Designing a minibinder against a bacterial PadR protein

The target is a bacterial transcription regulator PadR N-terminal domain-containing protein.

Target sequence: MTQSISDLEVLALAALLRLGEDAYGIAIRDDIAARTGRDVSIGSLYKALQRLEDRGLVDAWIGEPTSVRGGRAKKHFRVLPAGKEALEASLRSLQNMVDGLGLDWKAS

Starting binder sequence: SLSKEEKKEILRRAKRRLERIFRRLKREGNPAYEGLIEDIEVFIAELEEAINADSYDLDDVIEFAEAFFFDFDQ

The two are predicted to dock like this:
């Protein structure tokens, strides 16, 4: 079942796939800004990530702080297979809607 | 149906909680927390701006704070 996702959620999924497991909120925000010019707040980004997690599109966790060595409290995000599928479906839908319009951009 | 001032007070409490977490993580000095520390610092600034300005949707900002703290309350 294809899940509908918002524009910010599309951008967050793409940033996570590019950045890998080193991604944290500021890194995701900076990737979005560099590639799209869009300036998003850290708070709105965390809400978008939580919504993606609630729908099974990403996984997020924080390690238990039983020891400060090894960075156990760092919040980590991982794109799940359903998240990649949702991203691909969103991009395919946009491509279908704009195909044949002669718009002046790079083809993908 | 909270008043605007009640919503700002909720955000002030969230900001104080973030400041305590920020100070604890900075004191511990673990390099692996640097990304989380930076995210918290920016979020504190975002909360302060929302508290001090009249142009923000405070319900949205409260939701952002709730989403951020969800994993810390487990």

All structures here are computed rather than measured, so read every effect on binding as a prediction.

Round 1. What happens when the starting binder takes the substitutions E38L in helix 2 and F68V in helix 3?

Prediction: The variant is a far poorer predicted binder, and the starting design remains the incumbent, the best so far. E38 only grazes target Y24 and I26, whereas F68 rests against target Y46. The variant cannot be placed reliably on the target. Lost aromatic packing is a plausible cause, but the two substitutions cannot be judged separately.

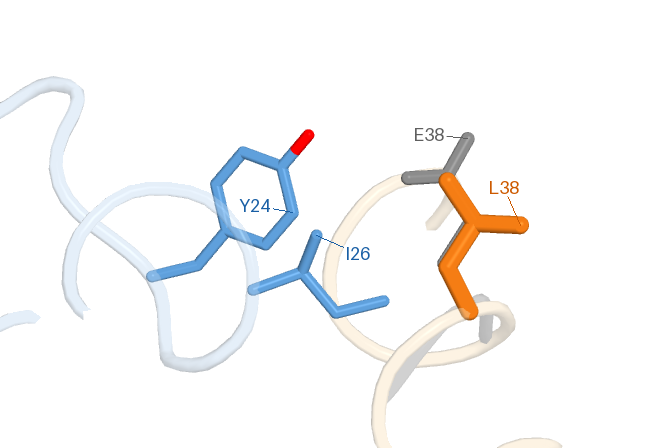
E38L is overlaid on the earlier pose, with the old side chain gray, the new one orange, and target Y24 and I26 blue. Only one of the repeated predictions is pictured each time, with dashes for its possible hydrogen bonds; the discussion ignores those that don't recur across predictions.

Round 2. How does F43V, in helix 2, fare on its own?

Prediction: Predicted affinity falls steeply, so F43 stays. Its ring lies against target G43, and with valine no dependable binding mode emerges. Glycine leaves a helix surface exposed, and a short, branched valine probably cannot cover it as a broad ring does.

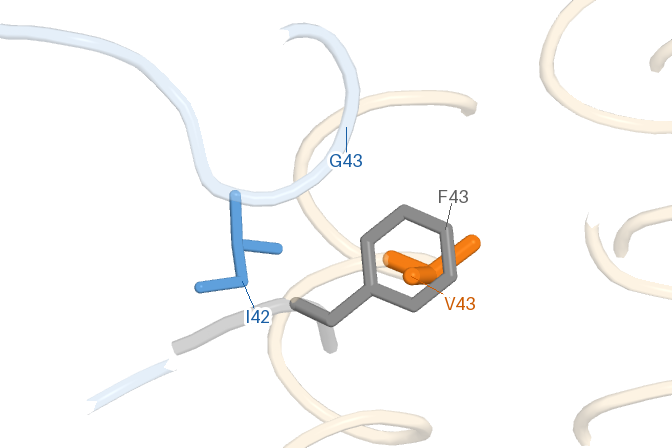
Binder F43V is shown beside target I42 and G43.

Round 3. What follows from V42M in helix 2 together with F68I?

Prediction: The pair is expected to hurt badly and is dropped. V42 nestles against target I26 and I42, and F68 against target Y46, but the variant's placement is uncertain. Both replacements are hydrophobic, which suggests that shape matters at one or both positions.

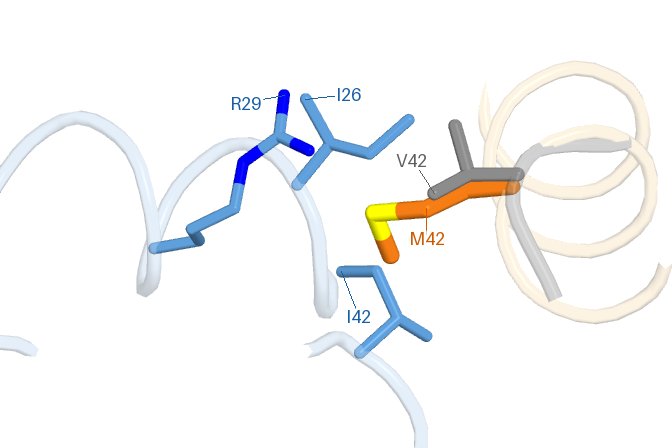
Binder V42M is overlaid on the earlier pose near target I26, R29 and I42.

Round 4. What do Y33W in helix 2 and F64Q in helix 3 do?

Prediction: They are predicted to improve binding greatly, and the variant becomes the incumbent. Y33 touches target A73, while the larger W33 meets target I62 and R72. Q64 keeps phenylalanine's contacts with target G43, S44 and K47, and its amide adds a hydrogen bond to S44. Nearby, binder D60 gains a salt bridge to target K47. The benefit could come from the new packing, the polar contacts or both.

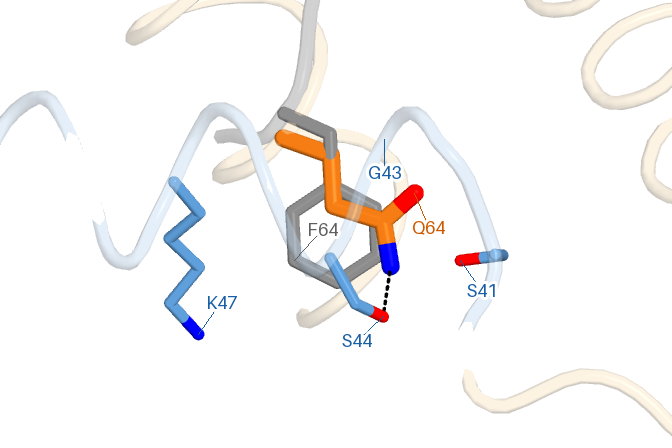
Binder F64Q is shown with target S41, G43, S44 and K47.

Round 5. How does this incumbent respond to A32D and E46Y, both in helix 2?

Prediction: The substitutions are predicted to destabilize the complex severely, and neither is kept. A32 has no lasting contact at this stage. E46, however, lies against target S41 and I42 and hydrogen bonds to the backbone of target I42 and G43. A carboxylate suits the exposed backbone amides at the start of a helix, and tyrosine probably cannot fill that role, although the variant yields no trustworthy structure to check.

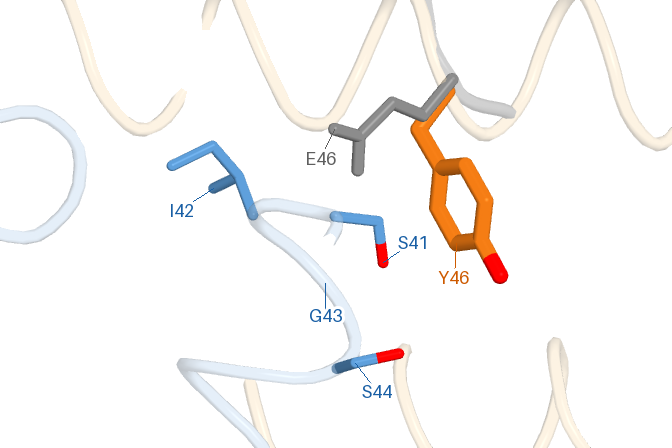
Binder E46Y is overlaid on the earlier pose beside target S41, I42, G43 and S44.

Round 6. What about E38M combined with F68A?

Prediction: Predicted affinity falls sharply, and the incumbent stands. The variant finds no convincing position on the target. Since E38 merely brushes target Y24 and I26, suspicion falls on removing the F68 ring from target Y46, though this pairing cannot prove it.

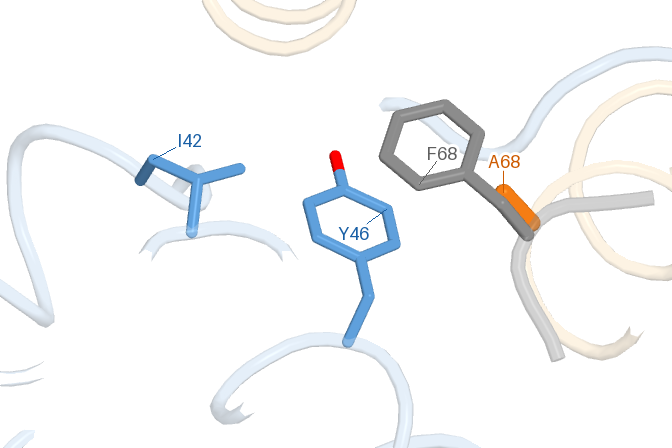
Binder F68A is overlaid on the earlier pose near target I42 and Y46.

Round 7. Where do Q64M and F72D, both in helix 3, leave the design?

Prediction: Predicted binding is about the same, so the incumbent is retained. M64 still touches target G43, S44 and K47 but lacks the hydrogen bond to S44. Neither F72 nor D72 makes a persistent contact. The binder shifts, bringing its I21 and R24 against target V68 and letting its R17 hydrogen bond to the backbone of target G70. Either the lost bond matters little or other changes offset it.

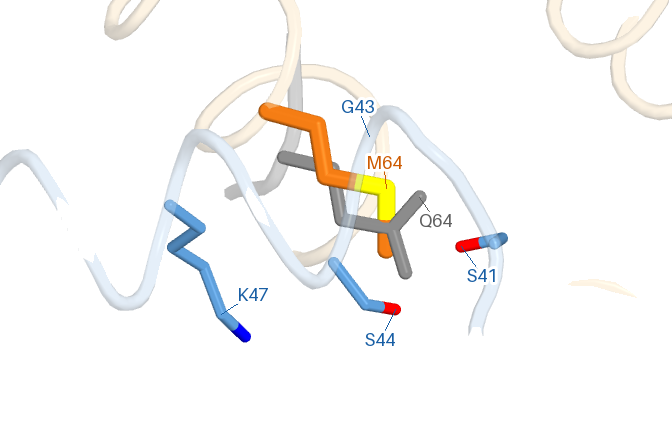
Binder Q64M is shown with target S41, G43, S44 and K47.

Round 8. What is the effect of F70K and D71F, neighbors in helix 3?

Prediction: This is a better predicted binder, and both substitutions carry forward. K70 preserves the contact of F70 with target Q50 and adds a salt bridge to target D54. In the starting design D71 pairs with target K75, close to the like-charged target E53, but in the incumbent it has no stable partner. F71 settles against target Y46, A60, I62 and F77, a largely hydrophobic patch suited to a ring. Either substitution may account for the gain.

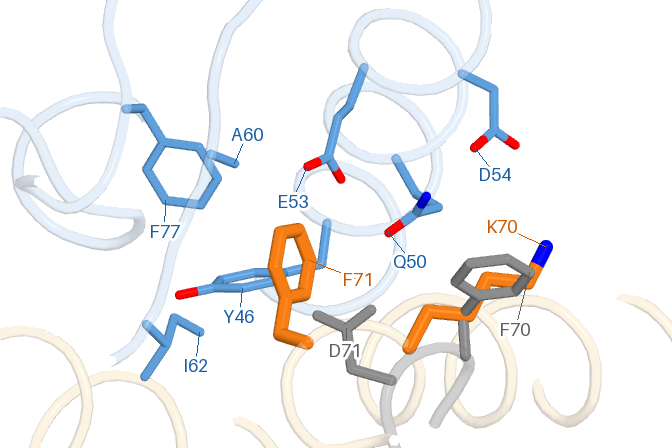
Binder D71F and F70K are shown with target Y46, Q50, E53, D54, A60, I62 and F77.

Round 9. What does F68W do by itself?

Prediction: It is predicted to impair binding, and F68 is retained. Both rings lie against target Y46, so the contacts do not explain the difference. The bulkier indole may simply fit less comfortably.

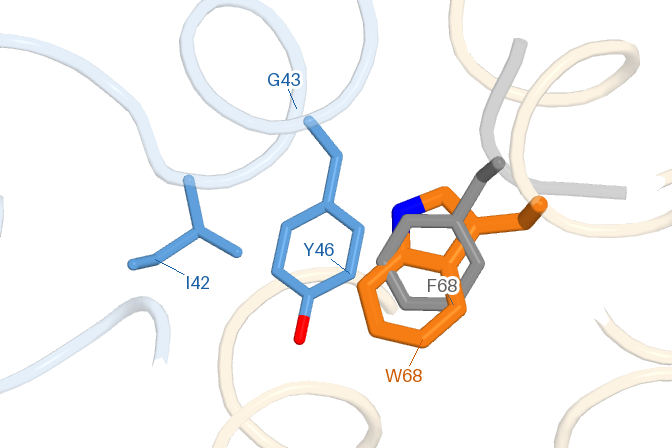
Binder F68W is shown near target I42, G43 and Y46.

Round 10. How does F72L, near the end of helix 3, compare?

Prediction: Predicted affinity rises, and L72 joins the incumbent. F72 has no consistent contact, and L72 only skims target I62. Elsewhere, binder F71 now reaches target W61, and binder Q74 hydrogen bonds to target E53. Leucine may therefore act indirectly, by letting its neighbors settle against the target.

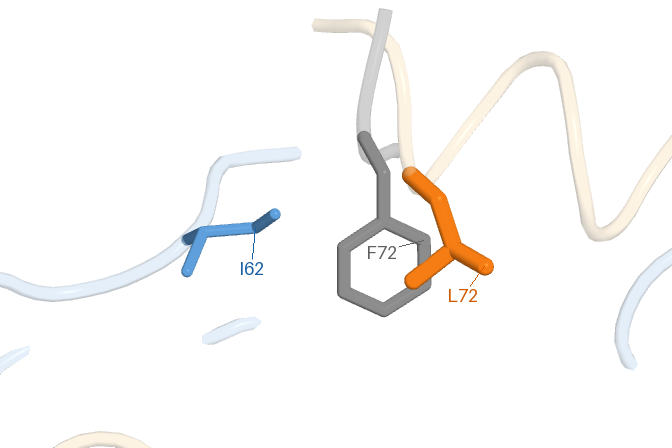
Binder F72L is shown beside target I62.

Round 11. What comes of L36M in helix 2?

Prediction: Expected binding is essentially unchanged, and L36 stays. Leucine touches target I62, while methionine meets target Y46 in a shifted complex. Binder F71 trades target W61 and I62 for L49 and Q50, and binder A32 leaves target P65. The gains and losses appear to balance.

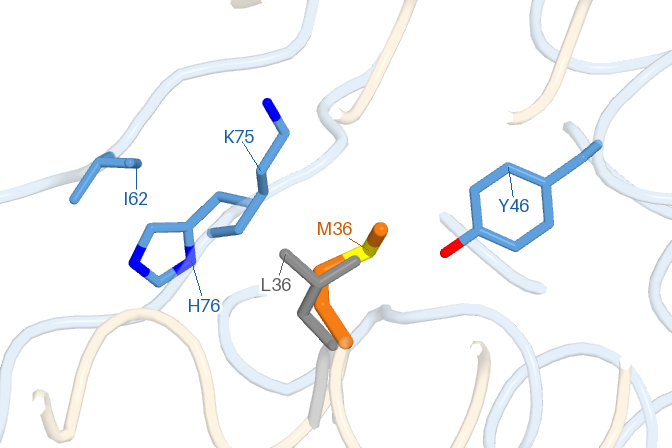
Binder L36M is shown with target Y46, I62, K75 and H76.

Round 12. And A67Q, in helix 3?

Prediction: Predicted affinity holds about level, leaving the incumbent in place. Alanine and glutamine both sit against target K47 and Q50. Binder E63 gains a salt bridge to target R51, and binder Q74 and the F71 backbone hydrogen bond to target Q50. Such polar contacts compete with water, which may be why they bring no clear benefit.

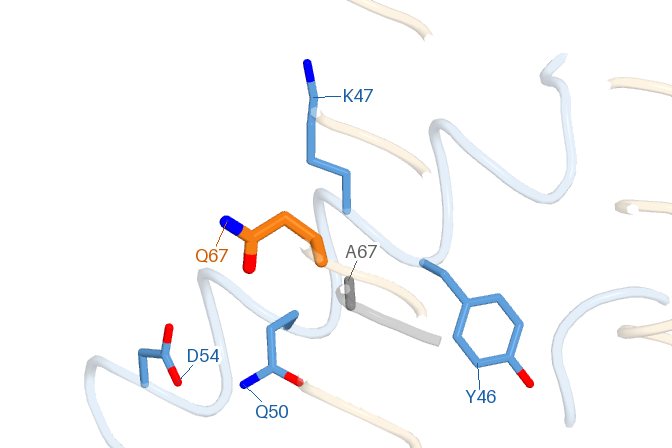
Binder A67Q is shown with target Y46, K47, Q50 and D54.

Round 13. What happens with A32S and D39Q in helix 2?

Prediction: The result is a much poorer predicted binder and is set aside. S32 loses alanine's contact with target P65. D39 hydrogen bonds to target Y46 and the backbone of target G25 and I26, and Q39 keeps these bonds except the one to I26. As the binder shifts, its L36, V42 and F71 lose target I62, I26 and A60, respectively, while its E38, F68 and F71 gain target I26, I42 and K75. The longer, neutral glutamine may fit this backbone site poorly, but A32S could share the blame.

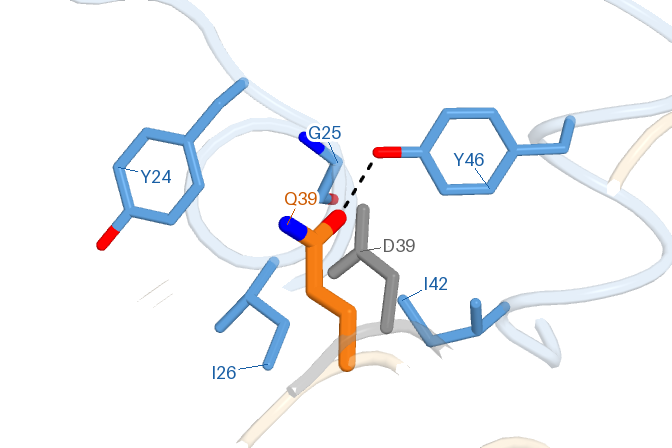
Binder D39Q is shown with target Y24, G25, I26, I42 and Y46.

Round 14. How do E46D and F68Y perform together?

Prediction: They are predicted to destabilize the complex greatly and are discarded. No reliable arrangement is found for the variant. Aspartate may be too short to reach the backbone of target I42 and G43 as E46 does, or tyrosine's hydroxyl may be unwelcome where F68 meets target Y46.

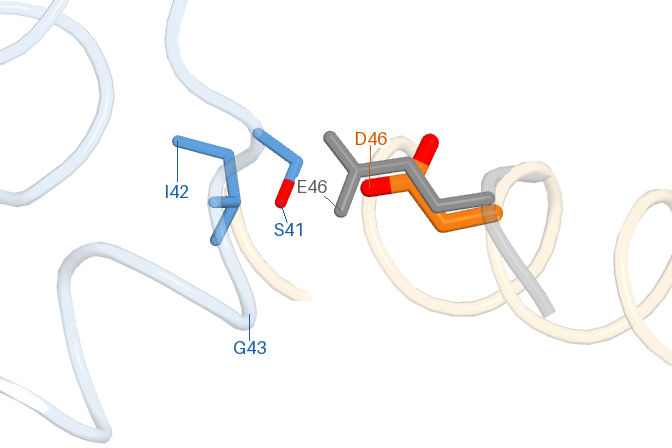
Binder E46D is shown beside target S41, I42 and G43.

Round 15. What results from E46K along with E63I in helix 3?

Prediction: This combination is expected to hurt a great deal, so the incumbent holds. K46 only grazes target S41, losing glutamate's bonds to the backbone of target I42 and G43, which lysine's amine cannot accept. I63 still touches target K47 but cannot form the salt bridge. Binder A32 also loses target P65, and binder F71 loses target W61. Removing either carboxylate could contribute.

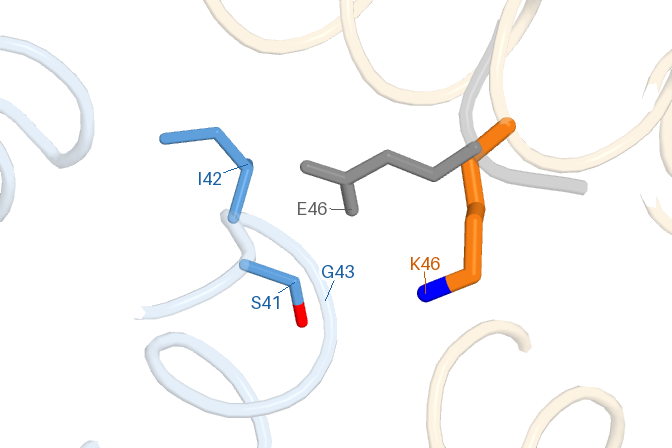
Binder E46K is shown beside target S41, I42 and G43.

Round 16. What does S1G do at the binder's N terminus?

Prediction: It is expected neither to help nor to hurt appreciably, and S1 stays. Neither residue makes a lasting contact with the target.

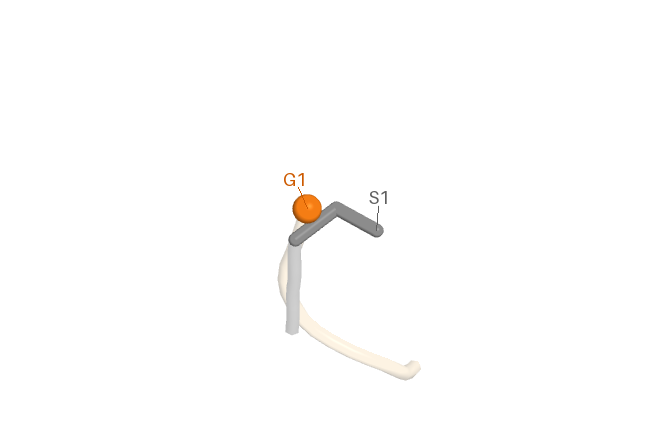
Binder S1G is shown with no target residue close enough to draw.

The best design overall is the one from round 10. It carries Y33W, F64Q, F70K, D71F and F72L and is a far better predicted binder than the start, with a confidently modeled interface.

Final binder sequence: SLSKEEKKEILRRAKRRLERIFRRLKREGNPAWEGLIEDIEVFIAELEEAINADSYDLDDVIEQAEAFFKFLDQ

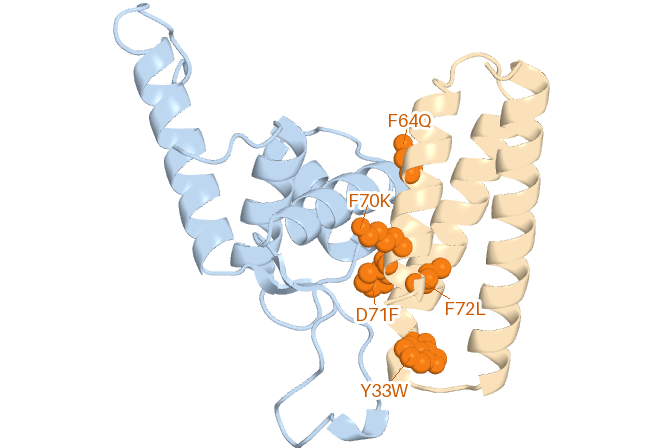
The final complex is shown with the target pale blue, the binder pale orange and the side chains that differ from the start as orange spheres.

On binder helix 2, the predictions favor carboxylates that meet the target backbone: D39 at target G25 and I26, and E46 at target I42 and G43. Between them they favor a compact V42 against target I26 and I42, and the F43 ring over target G43. Binder W33 and L36 cover target I62, with methionine tolerated at 36.

On helix 3, they favor F68 against target Y46, F71 in the patch formed by target Y46, A60, W61, I62 and F77, and leucine over phenylalanine at 72. Complementary charges flank this packing, with binder D60 and E63 at target K47 and binder K70 at target D54. Binder positions 64 and 67 appear more permissive.

The predictions argue most directly against valine at binder position 43 and tryptophan at 68, each tested alone. They also discourage other replacements of F68 and changes to D39, V42, E46 or E63, although that evidence comes only from paired substitutions.